Nanobody design against competence protein ComEA

The target was competence protein ComEA from Gammaproteobacteria, possibly a single domain of it.

Target sequence: MIRTICLAALLTLGGMTAANDVASEPTVNINQADAATLAEALHGVGLARAEAIVRYREANGGFMTPEELANVSGIGLATVDRNQARIRVSDEE

Starting nanobody, numbered sequentially like the target: QVQLQESGGGLVQAGGSLRLSCAASGSLSSFDAVGWYRQAPGKQREFVAISNEERSRYAGSVKGRFTISRDNAKNTVYLQMNSLEPEDTAVYYCNVHRRRTDYWGQGTQVTVSA

Modelled complex:
Amino acid sequence: MIRTICLAALLTLGGMTAANDVASEPTVNINQADAATLAEALHGVGLARAEAIVRYREANGGFMTPEELANVSGIGLATVDRNQARIRVSDEE
Amino acid sequence: QVQLQESGGGLVQAGGSLRLSCAASGSLSSFDAVGWYRQAPGKQREFVAISNEERSRYAGSVKGRFTISRDNAKNTVYLQMNSLEPEDTAVYYCNVHRRRTDYWGQGTQVTVSA
Repeated sequence: MIRTICLAALLTLGGMTAANDVASEPTVNINQADAATLAEALHGVGLARAEAIVRYREANGGFMTPEELANVSGIGLATVDRNQARIRVSDEE
Repeated sequence: QVQLQESGGGLVQAGGSLRLSCAASGSLSSFDAVGWYRQAPGKQREFVAISNEERSRYAGSVKGRFTISRDNAKNTVYLQMNSLEPEDTAVYYCNVHRRRTDYWGQGTQVTVSA
């Protein structure tokens, strides 16, 4: 009887997993999300600053751009830049 | 590709006024919002003013002194700066936003002498 030799041909899916994750980076709508959701989604933004975001938009009628977050006390443009890919001001994006 | 060119900066004495202009390539009405930011020596760039077609918003330090406006026919954004103070000394940058993309100008220097 002839034994079948298994060829060790390993196909890695490393590239496939990276491609799978690119289109699904989570985002948050800073005009609609509550403070808990904002604090979870935005790096460098804790609950106190997230509550300040909510107060700001309620007082002013919402954010016009992500960069406007820098007008919220305790948030600067560096924080906005860190979160650029995570911030939306509208669901139509 | 959007290009922005700021102008109108210069040296002015405290209490004076300047009007900054920002000429945009392409239609100004295609942007969701337009704005002005500034960077003082040794500091991070900070928010000054923002506008869409309905309303304008200002940093607390400039509210009542600065006015953002636009002329859609000329594709130009303006910042009228009144009652200038030495603390207003900075490079001023024009910014426009469309969808998820920001565009920035190269800046214009404003220097306010005591």

All structures and binding effects described here were computed, not measured in a laboratory.

The first candidate, Ala59→Leu in the binder's CDR2, was predicted to disfavor binding. Neither it nor the starting design could be placed reliably on the target, so no contact explained the difference. The starting design remained the parent, the best design so far.

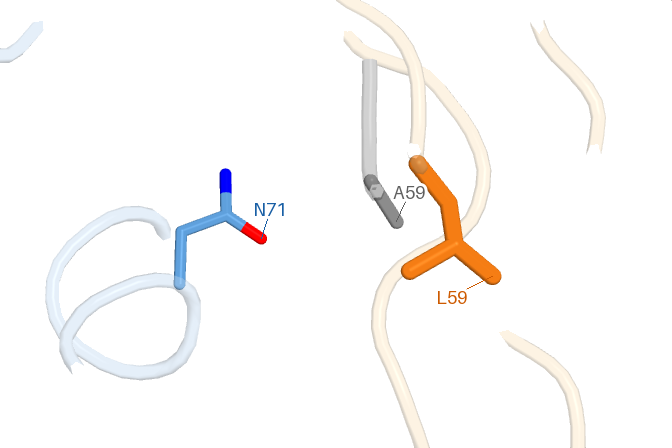
Ala59→Leu near target Asn71, with the old side chain gray, the new one orange and target residues blue. Dashes in these pictures mark polar contacts in a single prediction; some don't hold up in repeat predictions, and the text doesn't count them.

Predicted affinity following Ser56→Trp + Arg57→Tyr, also in CDR2, decreased relative to the parent. The two aromatic rings brought no dependable pose, and their effects could not be separated.

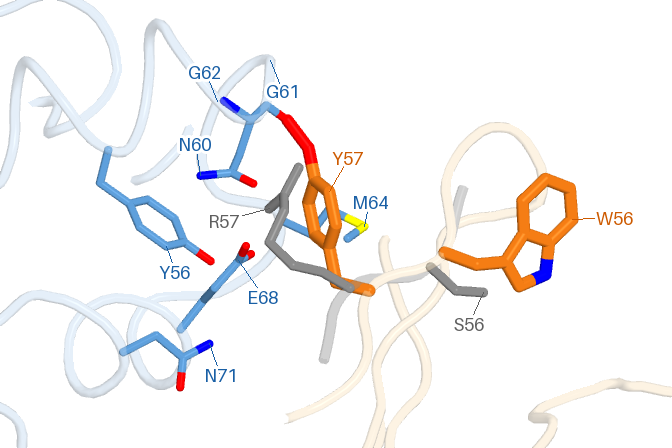
Ser56→Trp + Arg57→Tyr with target Asn60, Met64 and Glu68.

The CDR2 candidate Ile50→Tyr seemingly had lower computed affinity than the parent. Its placement was again too uncertain to supply a reason.

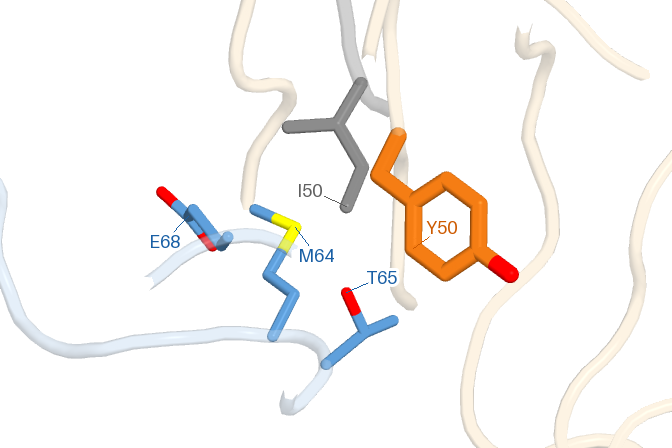
Ile50→Tyr with target Met64, Thr65 and Glu68.

Arg57→Asn strongly favored binding in the prediction. With arginine there had been no settled pose. Asparagine lay against target Asn60 and hydrogen-bonded to its backbone and to target Glu68. A short amide that can both donate and accept hydrogen bonds probably fitted this polar site better than a long, flexible cation. This candidate became the parent.

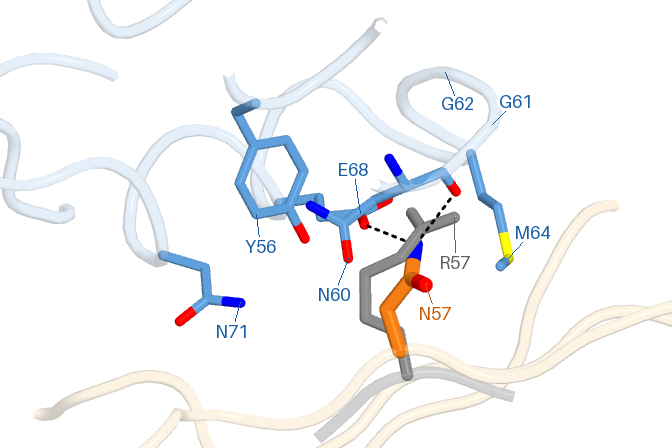
Arg57→Asn with target Asn60 and Glu68.

Following Asp102→Gly in CDR3, modelled affinity increased. The aspartate had pressed against target Glu67, putting like charges together, whereas glycine made no lasting contact. Binder framework residue Tyr37 now met Glu67, although binder Arg100 lost its salt bridge to target Glu93. Relief of the repulsion likely outweighed that loss, and the change was carried forward.

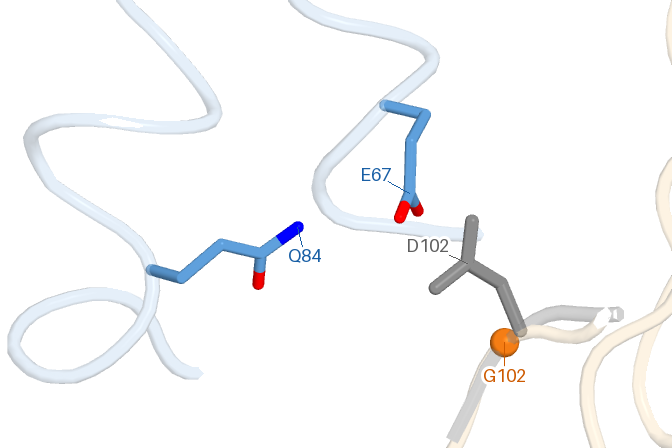
Asp102→Gly with target Glu67 and Gln84.

The Ile50→Pro candidate's predicted affinity was far below the parent's. Isoleucine had rested against target Met64, Thr65 and Glu68, and with proline the pose became unreliable. Proline offers less reach and no backbone NH, so it may have both emptied the contact and distorted the start of CDR2.

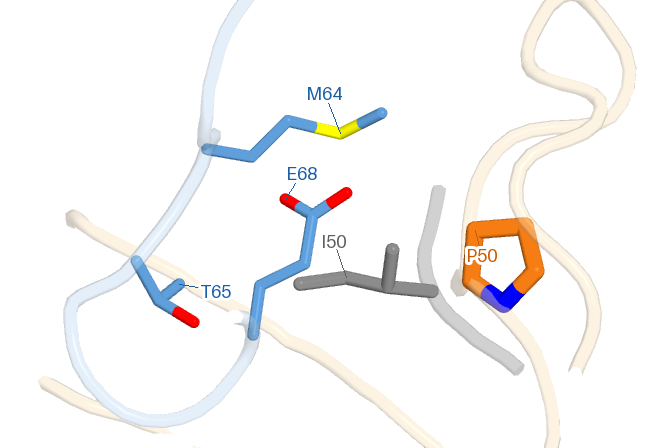
Ile50→Pro, overlaid on the parent's pose, with target Met64, Thr65 and Glu68.

Arg55→Ala in CDR2 was expected to disfavor binding. The arginine had hydrogen-bonded to the backbone of target Asn60, Gly61 and Gly62 while lying along Gly61 and Met64. Alanine only grazed Met64. A glycine-rich loop leaves its carbonyls accessible, and a long side chain ending in hydrogen-bond donors appeared well suited to them.

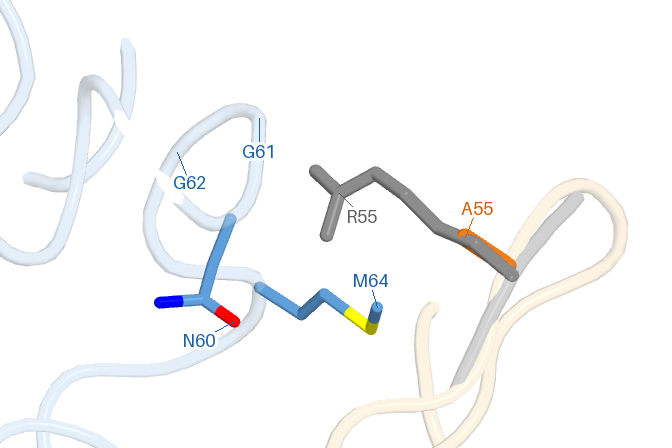
Arg55→Ala with target Asn60, Gly61, Gly62 and Met64.

Computed affinity fell sharply following Asn52→Val + Asn57→His in CDR2. In the parent, Asn52 had leaned on target Met64, while Asn57 had touched target Asn60 and hydrogen-bonded to Glu68. The candidate had no trustworthy pose. A histidine ring might have failed to reproduce the amide's geometry, but the valine could also have been responsible.

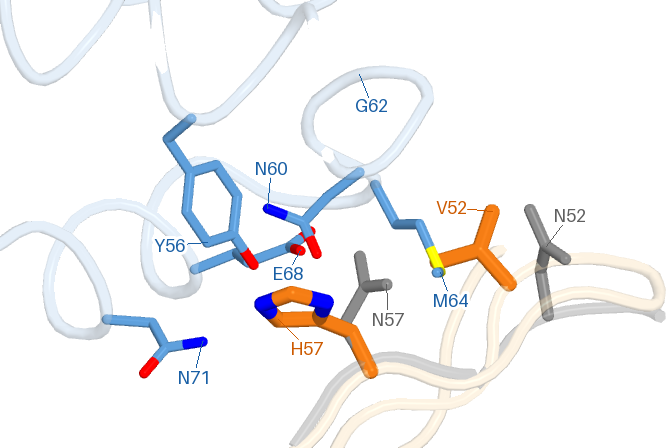
Asn52→Val + Asn57→His, overlaid on the parent's pose, with target Asn60, Met64 and Glu68.

Ala59→Leu, now made in a parent with a defined pose, seemed to leave predicted affinity about the same. Both side chains only brushed target Asn71, suggesting that the extra hydrocarbon had little to bury. The salt bridge from binder Arg100 to target Glu93 returned without a net benefit, and the parent was kept.

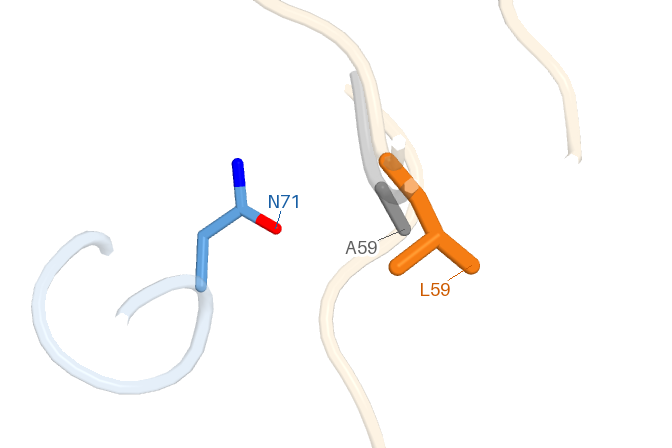
Ala59→Leu with target Asn71.

Ser56→Leu disfavored binding in the model. Serine and leucine alike made only glancing contact with target Met64, so the contacts did not explain the loss. A greasy side chain may simply have been a poor match for a position at the edge of the interface.

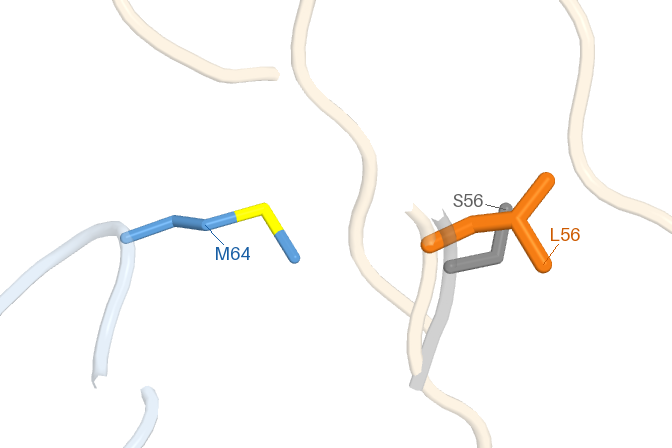
Ser56→Leu with target Met64.

Following Ser51→Pro in CDR2, predicted affinity decreased greatly. The serine had scarcely reached target Met64, yet the candidate could no longer be positioned with confidence. The likely cause lay in the backbone, since proline could have bent the segment that presents binder Ile50 and Asn52.

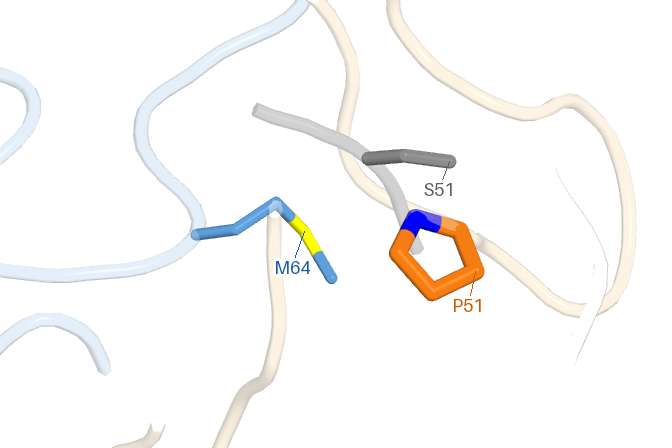
Ser51→Pro with target Met64.

The CDR2 candidate Ile50→Asn + Tyr58→Thr appeared to have much lower computed affinity than the parent. Asn50 still touched target Met64 and gained a hydrogen bond to Glu68, but gave up isoleucine's packing against Thr65 and Glu68. Thr58 lost the backbone hydrogen bond that Tyr58 had made to target Asn71, and binder Asn57 no longer nestled against target Asn60. The new polar contact apparently could not offset these losses, which could not be assigned to either change alone.

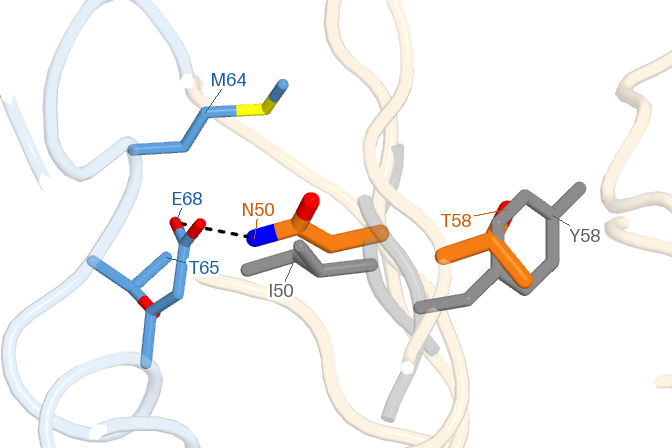
Ile50→Asn + Tyr58→Thr with target Met64, Thr65 and Glu68.

His97→Tyr + Gly102→Ser in CDR3 was predicted to favor binding. Histidine had contacted target Thr65, Pro66 and Glu67, with a hydrogen bond to Glu67. Tyrosine kept only Thr65 and Pro66, while serine supplied a hydrogen bond to Glu67 where glycine had offered nothing. Aromatic rings sit well against proline, and a neutral hydroxyl can engage a carboxylate without aspartate's repulsion, so either change could have helped. Both passed into the new parent.

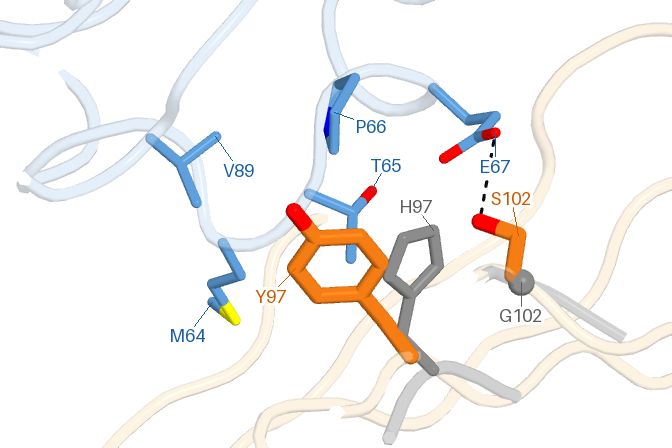
His97→Tyr + Gly102→Ser with target Thr65, Pro66 and Glu67.

Modelled affinity dropped steeply following Ile50→Thr + Tyr97→Ser. Threonine retained target Met64 and Glu68 but lost Thr65, and serine retained Thr65 but lost Pro66. New contacts from binder Asn57 to target Met64 and from binder Trp104 to target Glu67 did not compensate. Shrinking both side chains probably left this stretch poorly covered, though the share of each was unknown.

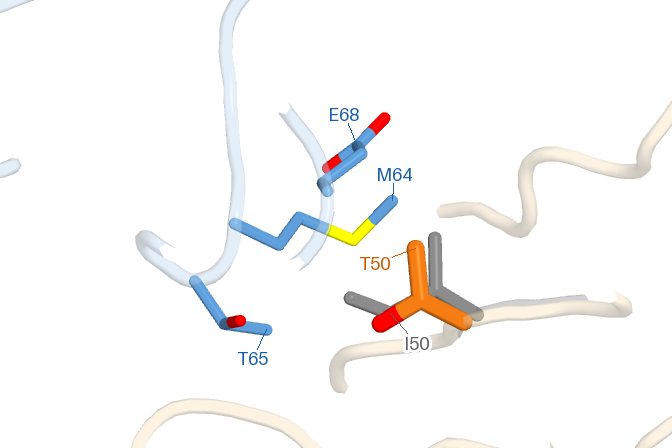
Ile50→Thr with target Met64, Thr65 and Glu68.

The Tyr58→Ser + Ala59→Ser candidate's expected affinity was lower than the parent's. The backbone hydrogen bond from position 58 to target Asn71 gave way to a faint contact, while position 59 remained as marginal to Asn71 as before. The tyrosine ring may have held the backbone in place, as the bond had also vanished with threonine, but neither replacement was tested alone.

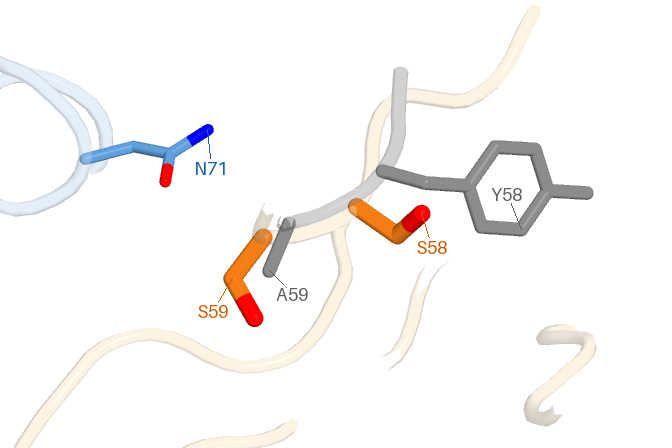
Tyr58→Ser + Ala59→Ser with target Asn71.

Ser56→Asn had a roughly neutral influence on predicted binding. Like serine, asparagine just skimmed target Met64. Set beside the leucine result, this suggested that the position tolerated small polar residues while contributing little. The parent stayed as it was.

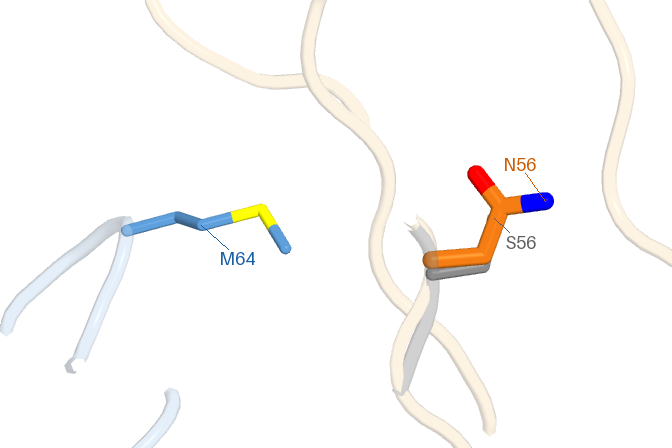
Ser56→Asn with target Met64.

Following Asn57→Tyr, computed affinity decreased by a wide margin. Asparagine had fitted against target Asn60, hydrogen-bonding to its backbone and to Glu68, whereas tyrosine yielded no credible pose. No design with arginine, histidine or tyrosine here had settled on the target, consistent with a site that needed a compact polar group.

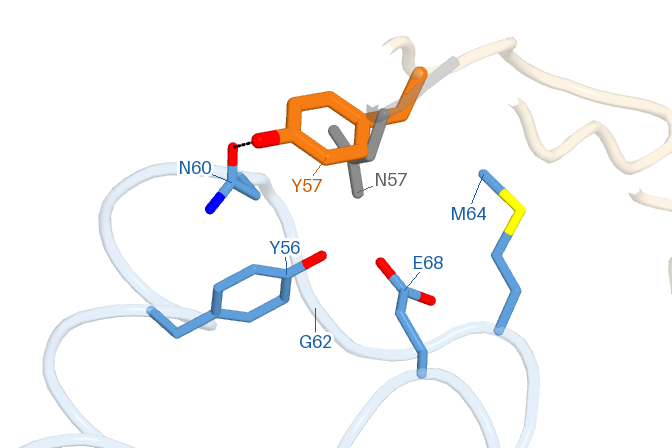
Asn57→Tyr with target Asn60 and Glu68.

The Ile50→Leu candidate's predicted affinity seemed about equal to the parent's. Leucine covered target Met64, Thr65 and Glu68 just as isoleucine had, and binder Asn57 picked up a contact with Met64. Hydrophobic bulk of this size appeared to matter more than its branching. The parent was retained.

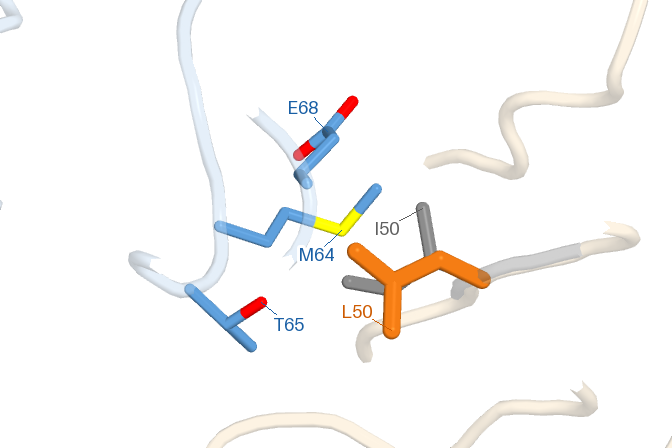
Ile50→Leu with target Met64, Thr65 and Glu68.

The best design overall therefore differed from the start by Arg57→Asn + His97→Tyr + Asp102→Ser. It had a confidently modelled interface and was predicted to bind far better than the starting nanobody.

Final sequence: QVQLQESGGGLVQAGGSLRLSCAASGSLSSFDAVGWYRQAPGKQREFVAISNEERSNYAGSVKGRFTISRDNAKNTVYLQMNSLEPEDTAVYYCNVYRRRTSYWGQGTQVTVSA

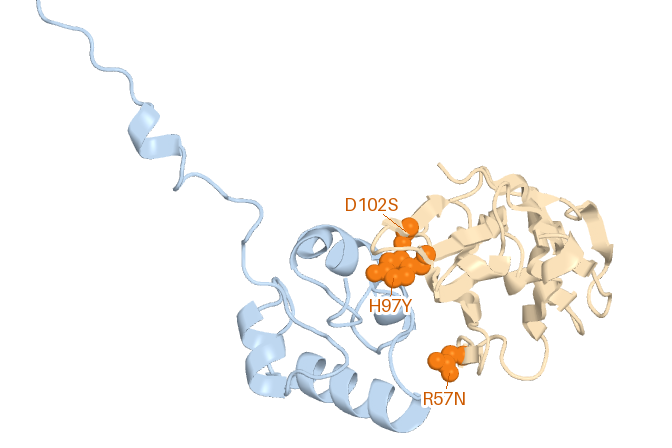
The whole final complex, with the target pale blue, the binder pale orange and side chains that differ from the start as orange spheres.

Taken together, the predictions favored a binder that followed the target from Asn60 to Asn71. At the polar end, they favored a compact amide at binder position 57, bridging the target's Asn60 backbone and Glu68, and a long hydrogen-bond donor, Arg55, along target Asn60 to Gly62. In the middle, they favored isoleucine or leucine at binder position 50, over target Met64, Thr65 and Glu68. Binder Tyr97 against target Thr65 and Pro66, with neutral Ser102 facing target Glu67, was preferred as a pair, and the best design kept binder Tyr58 with its backbone bond to target Asn71.

Other contacts were never tested individually. Binder Asn52 met target Met64, and Arg100 lay against target Arg88 and Glu93. From the framework, Tyr37 covered target Glu67 and Leu77, Arg45 reached Leu77, and Phe47 spanned Glu68, Ala70 and Asn71. Binder positions 56 and 59 were peripheral and offered no predicted gain. The models argued against an acidic residue facing target Glu67 and, in the binder, against proline at 50 or 51, large side chains at 57, leucine at 56, truncation of Arg55, and combinations that put small polar residues at 50, 58 or 97.